Interviewer: The target is a Bacillus group-specific protein: MPKKKIEDFLTDSEKEELIENYKCLREARTKREANHFGEVVNHLLNKAKKRIIEDAGIPDENAATIQTKRKALF

The starting antibody Fv is: VH: QVQLVESGPGRVKPSQTLSLTCTVSGDSGLDFFALLNWIRQPAGKELEWIGRIFVRGITRYNPSLKSRVTISVDRSKNEFSLTLNSVTAADTAVYFCGRSESLSPGGYWGQGTLVTVSS VL: AIQMTQSPSTLSASVGDRVTITCRASQDIYDNLAWYQQKPGKAPKLLIYDADNLQSGVPTRFSGSGSGTEFTLTISSLQPDDFASYYCQQYASSYTFGRGTKVEIK

Modelled complex:
Amino acid sequence: MPKKKIEDFLTDSEKEELIENYKCLREARTKREANHFGEVVNHLLNKAKKRIIEDAGIPDENAATIQTKRKALF
Amino acid sequence: QVQLVESGPGRVKPSQTLSLTCTVSGDSGLDFFALLNWIRQPAGKELEWIGRIFVRGITRYNPSLKSRVTISVDRSKNEFSLTLNSVTAADTAVYFCGRSESLSPGGYWGQGTLVTVSS
Amino acid sequence: AIQMTQSPSTLSASVGDRVTITCRASQDIYDNLAWYQQKPGKAPKLLIYDADNLQSGVPTRFSGSGSGTEFTLTISSLQPDDFASYYCQQYASSYTFGRGTKVEIK
């Protein structure tokens, strides 16, 4: 049974945006840049989290797995 | 408040290059995280996305136009541009520029400029 | 490419009517759908983003619903200013617009 990853719950455009903004966040040189890129990253991760919970149907069973996958993206 | 204004020739001859400029004004218009789009609409037809550019980096183009299109940005002039090579009558449309801060829609559009491709 | 099928193409309605417009995506786009209003000679105006979020400054009679492949724009009580064309747009992979729905006075 293939393991589901957080990127399996993002569209092609959302994956591109996550990768680009995560890179920009790590390289940010101003607070304004860091806030923007951080907000986009968080928004996309929240979208994926919602979709993972909906796919699972039982939030508690998948909570630890979701946390582990989020760490792998950061 | 961000404002966008398209400018360029109203008429281009077949096989020539269509070149348009979008001037972006207002606070944070061409900020580092701005995402800029070109969209067109032939008379009575649907909107067609041409391409996009992040001010800081990546371009993406509609696959149907990719071989003929270039988008670039010049922050020092508060402008970004569209170049479409080898135009035909099928390229006659109203051309719009747009701005957002992510791939989600941002709601800032120019008024549009009509470009007619004719002899 | 993701195709968007919008229906109906034309809709005749009276002031006060409830109006419903539908878009179907050729594949799952989650909530990556926007609705626009466009009047002749004007740029499109964003009404709804992420399927059901009302853009700032848009009247509350506009609402969006749906996810996955089927989406609906509803105008709860049509006003004179609402006679226009309406377009959906997906942004899950590139951008694709629906062909539009013209809402006309009956």

Where do they meet?

Designer: On a mostly helical surface with an acidic stretch from Glu14 to Glu20, an aromatic patch at His36 and Phe37, and basic Lys47 and Arg51. Antibody residues are labelled heavy or light and numbered sequentially along each chain; the others are the target's. Every structure and outcome here is computed, with no experimental check.

Interviewer: Is light S94R, in CDR-L3, worth synthesizing for tighter binding?

Designer: Likely so, by the prediction, and it becomes the baseline. Arginine keeps serine's backbone hydrogen bond to target Ser13 and adds a salt bridge with Glu16. A long, positive side chain seems to suit this acidic stretch.

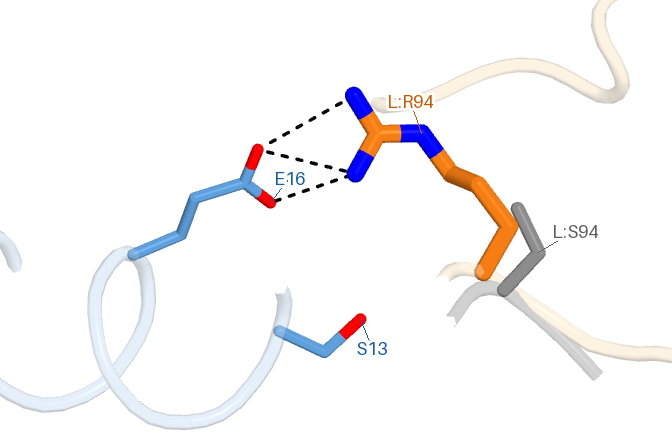
Light S94R beside target Ser13 and Glu16, with the old side chain gray, the new one orange and target residues blue. Dashes in these pictures mark polar contacts in a single prediction; the text goes by what most predictions agree on, which may be fewer bonds.

Interviewer: How would you classify heavy R52K, in CDR-H2?

Designer: Affinity-reducing, as modelled. Arginine forms a salt bridge with target Glu20, whereas lysine holds no steady contact. The charge is unchanged, so arginine's reach and broad tip probably matter.

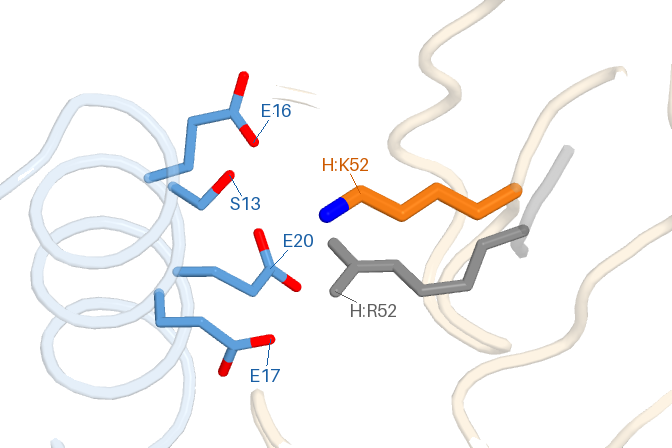
Heavy R52K with target Glu16, Glu17 and Glu20.

Interviewer: Would light Y30F, in CDR-L1, bind less well than the baseline?

Designer: No, about as well in the prediction, so the baseline stays. Both rings rest against target Thr11 and Arg51, and phenylalanine also meets Phe9. The hydroxyl looks dispensable.

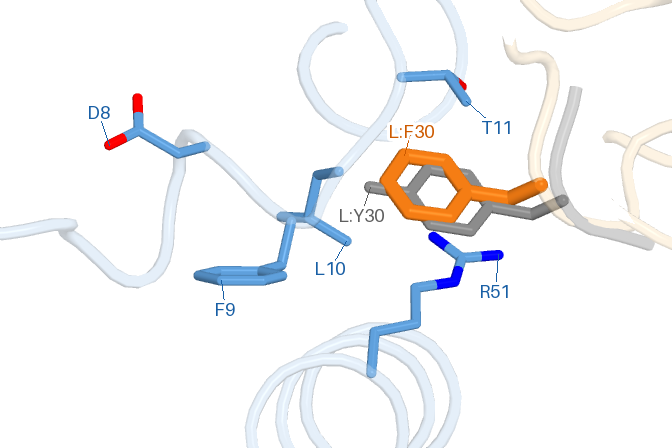
Light Y30F with target Phe9, Thr11 and Arg51.

Interviewer: Would you anticipate weaker binding from heavy F33R and I58N with light Y30F and N32R?

Designer: No, better binding is predicted, and all four carry forward. Light Arg32 turns a hydrogen bond with target Glu14 into a salt bridge plus packing, despite nearby Lys47 and Arg51. Light Phe30 again reaches Phe9. In CDR-H1, heavy Arg33 keeps the contact with His36, while in CDR-H2 heavy Asn58 only grazes Glu20, which isoleucine leaned on. The salt bridge plausibly helps, but no substitution can take sole credit.

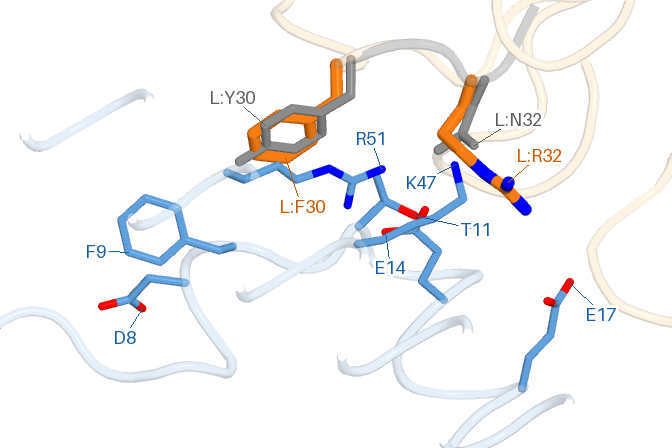
Light N32R and Y30F with target Phe9, Glu14, Lys47 and Arg51.

Interviewer: Are heavy R33K and L103I together worth making?

Designer: Probably: predicted binding improves, giving a new baseline. Heavy Lys33 sits much as arginine did, against target His36 and near the like charge of Arg32. In CDR-H3, heavy Ile103 trades leucine's contacts with Val40 and His43 for Ser13, Glu14 and Glu17, with a backbone hydrogen bond to Glu17. Its earlier branching may fit that helix better, though the two changes aren't separated.

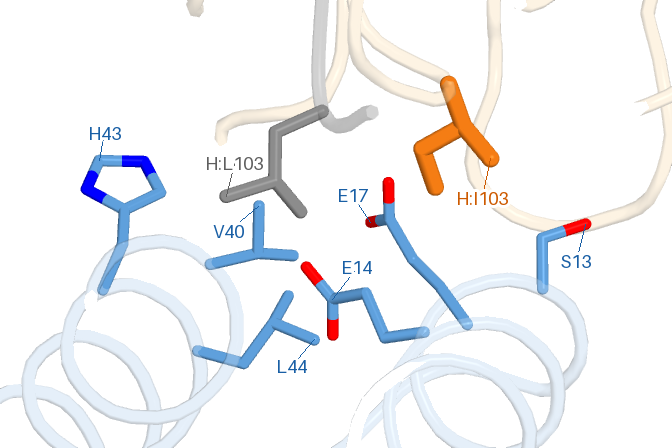
Heavy L103I with target Ser13, Glu14, Glu17, Val40 and His43.

Interviewer: Where do you place light D31N with A92L?

Designer: Strongly affinity-reducing in the prediction. The antibody adopts a different pose. Neutralizing light Asp31 removes salt bridges to target Lys47 and Arg51. Light Ala92 nestled against Thr11, with backbone hydrogen bonds to it and Ser13; leucine ends up at Val40, perhaps too bulky for the original spot.

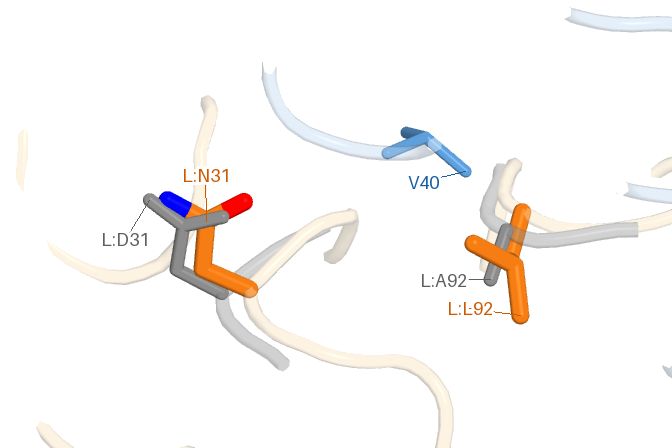
Light A92L and D31N with target Val40, the old binder overlaid on the new pose.

Interviewer: Would heavy R52K, R56K and S102N with light Y91M bind less well?

Designer: Yes, that is the prediction. Heavy Lys52 pairs with target Glu17 instead of Glu16, and heavy Lys56 gives up the Glu33 salt bridge to lie against Cys24. Heavy Asn102 and light Met91 replace marginal contacts with hydrogen bonds to Asn21 and Ser13, respectively. Those gains apparently don't offset the lost arginines or heavy Ile103 slipping off Ser13 and Glu14.

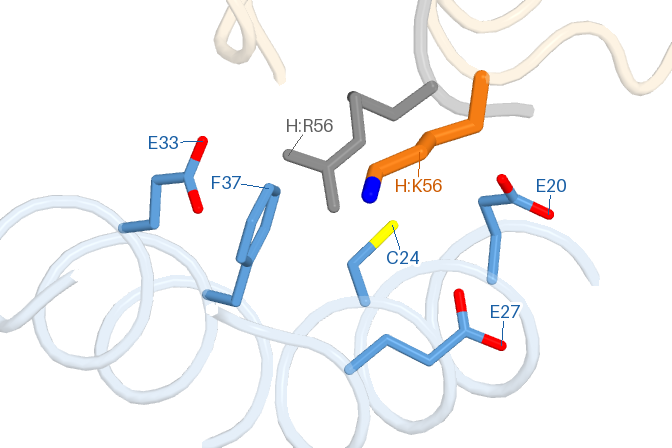
Heavy R56K with target Cys24 and Glu33.

Interviewer: Should we expect weaker binding from heavy K33F?

Designer: Yes, weaker binding is expected. Lysine packed only on target His36, while phenylalanine covers Arg32, Glu33, His36 and Phe37. But neighbouring heavy Phe32 loses Arg32 and His36, and heavy Arg56 loses its salt bridge. The two rings may compete for one patch.

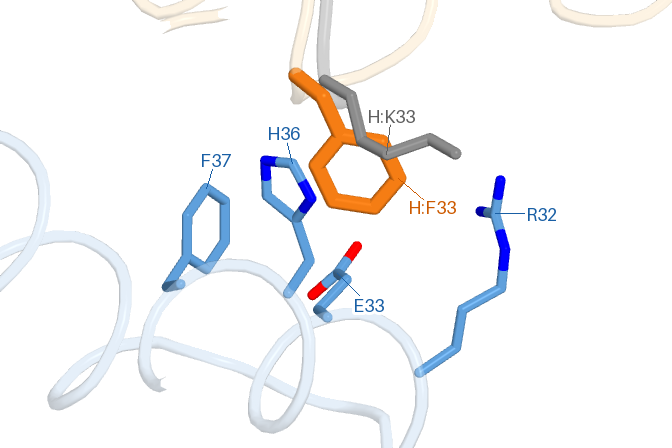
Heavy K33F with target Arg32, Glu33, His36 and Phe37.

Interviewer: Do heavy F32I, K33R and R52G with light D50N merit synthesis?

Designer: No, predicted binding is far worse. The pose shifts, and heavy Ile32 retains only target Phe37 from the ring's patch. Heavy Gly52 loses the Glu16 salt bridge, and light Asn50, in CDR-L2, loses the one to Lys47. Heavy Arg33 finds Glu39, evidently too little compensation.

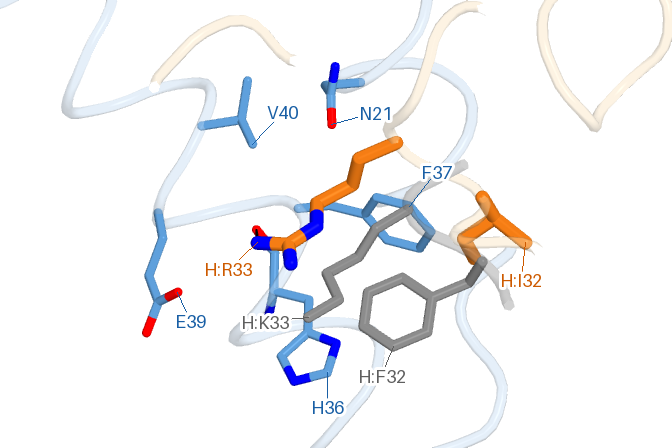
Heavy K33R and F32I with target His36, Phe37 and Glu39, the old binder overlaid on the new pose.

Interviewer: How do you class heavy F32W with light A92M?

Designer: As sharply affinity-reducing, computationally. In a different pose, heavy Trp32 leaves the aromatic patch for target Arg29 and Thr30, and light Met92 abandons Thr11 and Ser13 for Val40. That echoes leucine at light 92, suggesting little room there, though tryptophan could also be responsible.

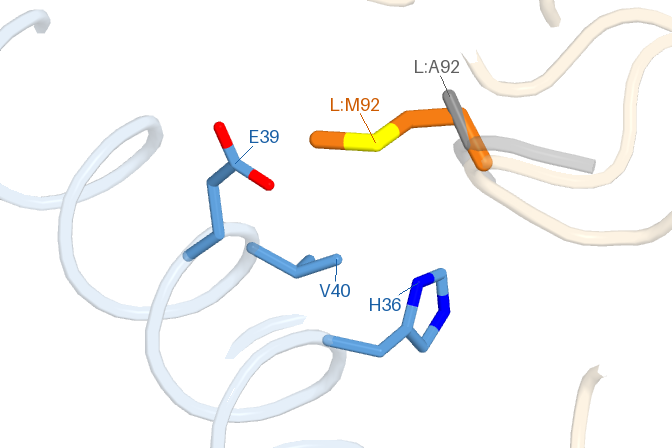
Light A92M with target His36, Glu39 and Val40, the old binder overlaid on the new pose.

Interviewer: Would heavy K33R and N58I with light F30Y and A92S bind less well?

Designer: No, about equally in the model, and the baseline stands. Light Ser92, still small, keeps the packing on target Thr11 and backbone bonds to Thr11 and Ser13. Heavy Arg33 mirrors lysine, heavy Ile58 gains a hold on Glu20, and light Tyr30 loses Phe9.

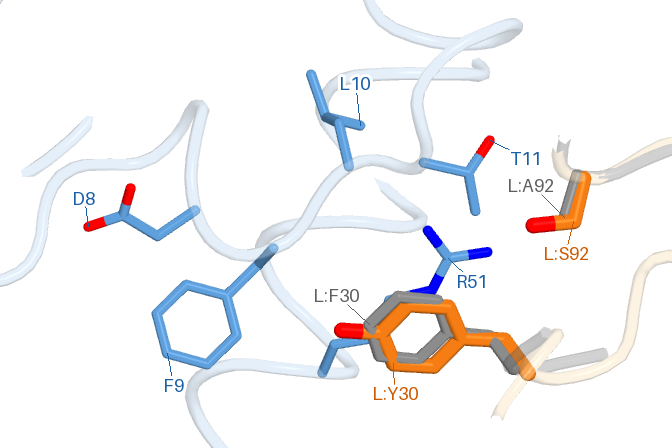
Light A92S and F30Y with target Phe9, Thr11 and Arg51.

Interviewer: Do you anticipate weaker binding from light F30T with R32K?

Designer: Yes, the prediction is much weaker. Light Thr30 still touches target Thr11 and Arg51 but misses Phe9. Light Lys32 keeps the Glu14 salt bridge but stops packing on Lys47, which also loses light Asp50. Smaller side chains may cover this surface poorly, though the contacts don't fully explain so large a drop.

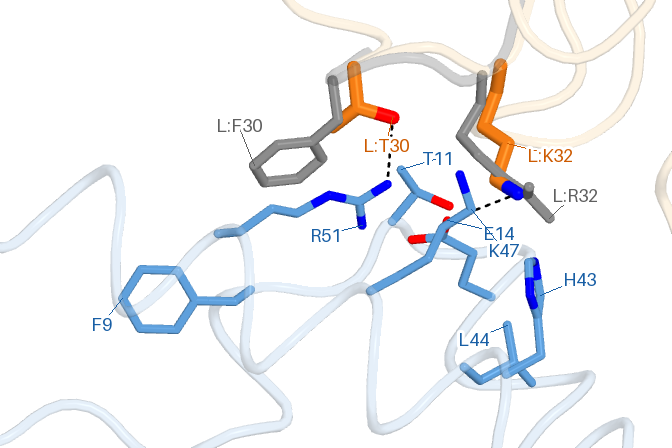
Light R32K and F30T with target Phe9, Glu14, Lys47 and Arg51.

Interviewer: Are heavy F32L and N58D with light F30W and D50T worth making?

Designer: No, they are predicted to bind far worse. No reliable pose emerges, so the new contacts are unknown. The substitutions replace both packed phenylalanines, remove a partner of target Lys47, and put an acid where heavy Asn58 brushed Glu20. Any of these could hurt.

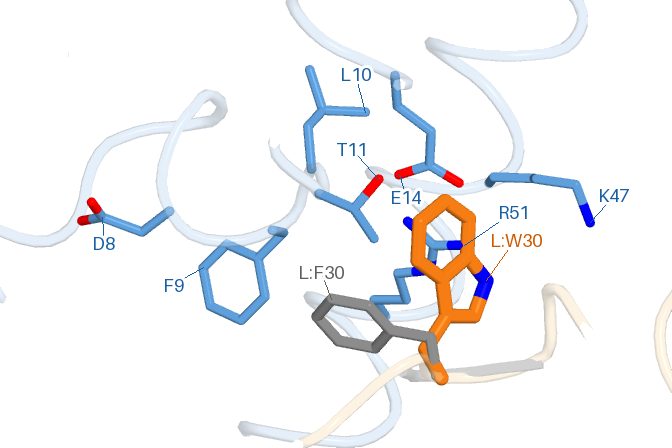
Light F30W with target Phe9, Thr11 and Arg51, the variant overlaid on the earlier pose.

Interviewer: Which class fits heavy F32G and I103L with light F30Y and R32N?

Designer: Affinity-reducing, by prediction. Heavy Gly32 has no side chain to cover the aromatic patch, and heavy Leu103 swings from the acidic helix to target Val40, His43 and Leu44. Light Asn32 reduces the Glu14 salt bridge to a hydrogen bond, and light Tyr30 misses Phe9. The blame can't be divided.

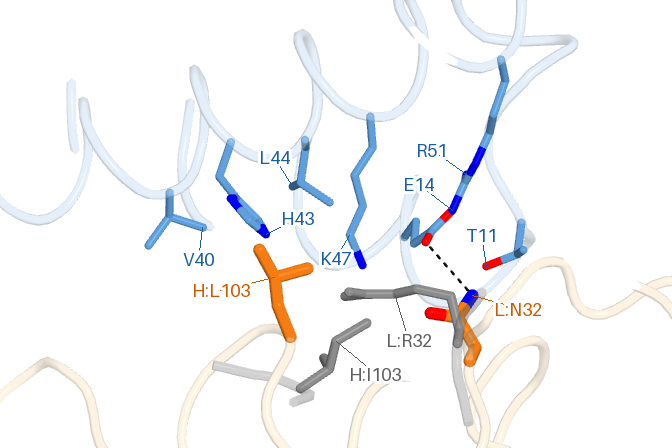
Light R32N and heavy I103L with target Glu14, Val40, His43 and Leu44.

Interviewer: Would heavy S102R with light F30E bind less well?

Designer: Yes, according to the model. Both add salt bridges, heavy Arg102 to target Glu17 and light Glu30 to Arg51. However, the ring's contact with Phe9 goes, and light Asp31 and Arg32 both lose Lys47. New charge pairs apparently don't repay the disrupted contacts.

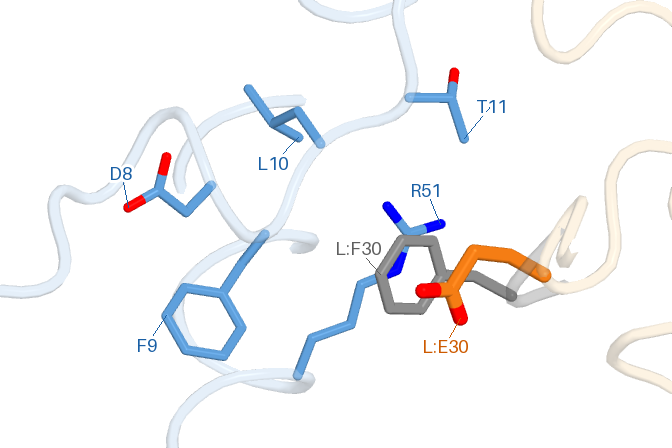
Light F30E with target Phe9, Thr11 and Arg51.

Interviewer: Would you anticipate weaker binding from heavy I103V?

Designer: No, comparable binding is predicted, so isoleucine stays. Valine loses target Ser13 and Glu14 but keeps the packing and backbone bond at Glu17. It branches like isoleucine, which may be what counts.

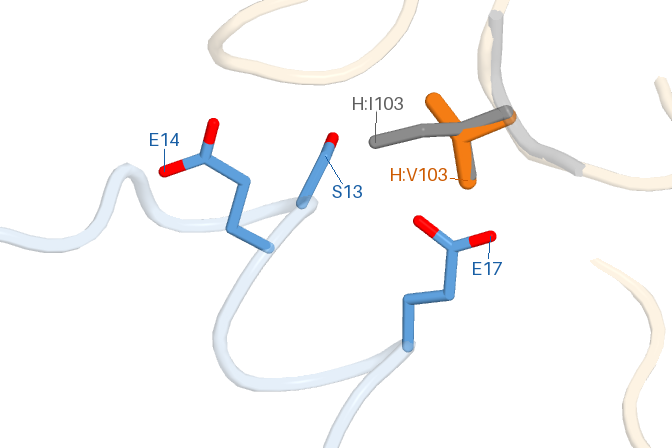
Heavy I103V with target Ser13, Glu14 and Glu17.

Interviewer: Which design comes out best?

Designer: The baseline from round five, predicted to bind far better than the start, with a confidently modelled interface. It carries heavy F33K, I58N and L103I, and light Y30F, N32R and S94R: VH: QVQLVESGPGRVKPSQTLSLTCTVSGDSGLDFKALLNWIRQPAGKELEWIGRIFVRGNTRYNPSLKSRVTISVDRSKNEFSLTLNSVTAADTAVYFCGRSESISPGGYWGQGTLVTVSS VL: AIQMTQSPSTLSASVGDRVTITCRASQDIFDRLAWYQQKPGKAPKLLIYDADNLQSGVPTRFSGSGSGTEFTLTISSLQPDDFASYYCQQYASRYTFGRGTKVEIK

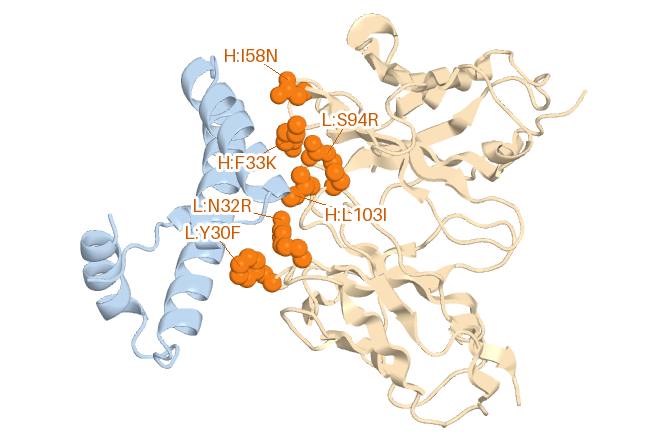
The final complex, target pale blue and binder pale orange, with side chains that differ from the start as orange spheres.

Interviewer: What does this target want from a binder?

Designer: The predictions favor arginines facing its glutamates, at heavy 52, 56 and 60 and light 32 and 94, with aspartates at light 31 and 50 facing the target's basic patch. They favor phenylalanine at heavy 32 against His36 and Phe37, phenylalanine or tyrosine at light 30, isoleucine or valine at heavy 103, and alanine or serine at light 92. Heavy 33 suits lysine or arginine.

They disfavor bulk at light 92, a second ring at heavy 33, lysine in place of arginine at heavy 52, and trading packed rings for extra charge pairs. Many of these preferences rest on combined substitutions, so they are less certain position by position.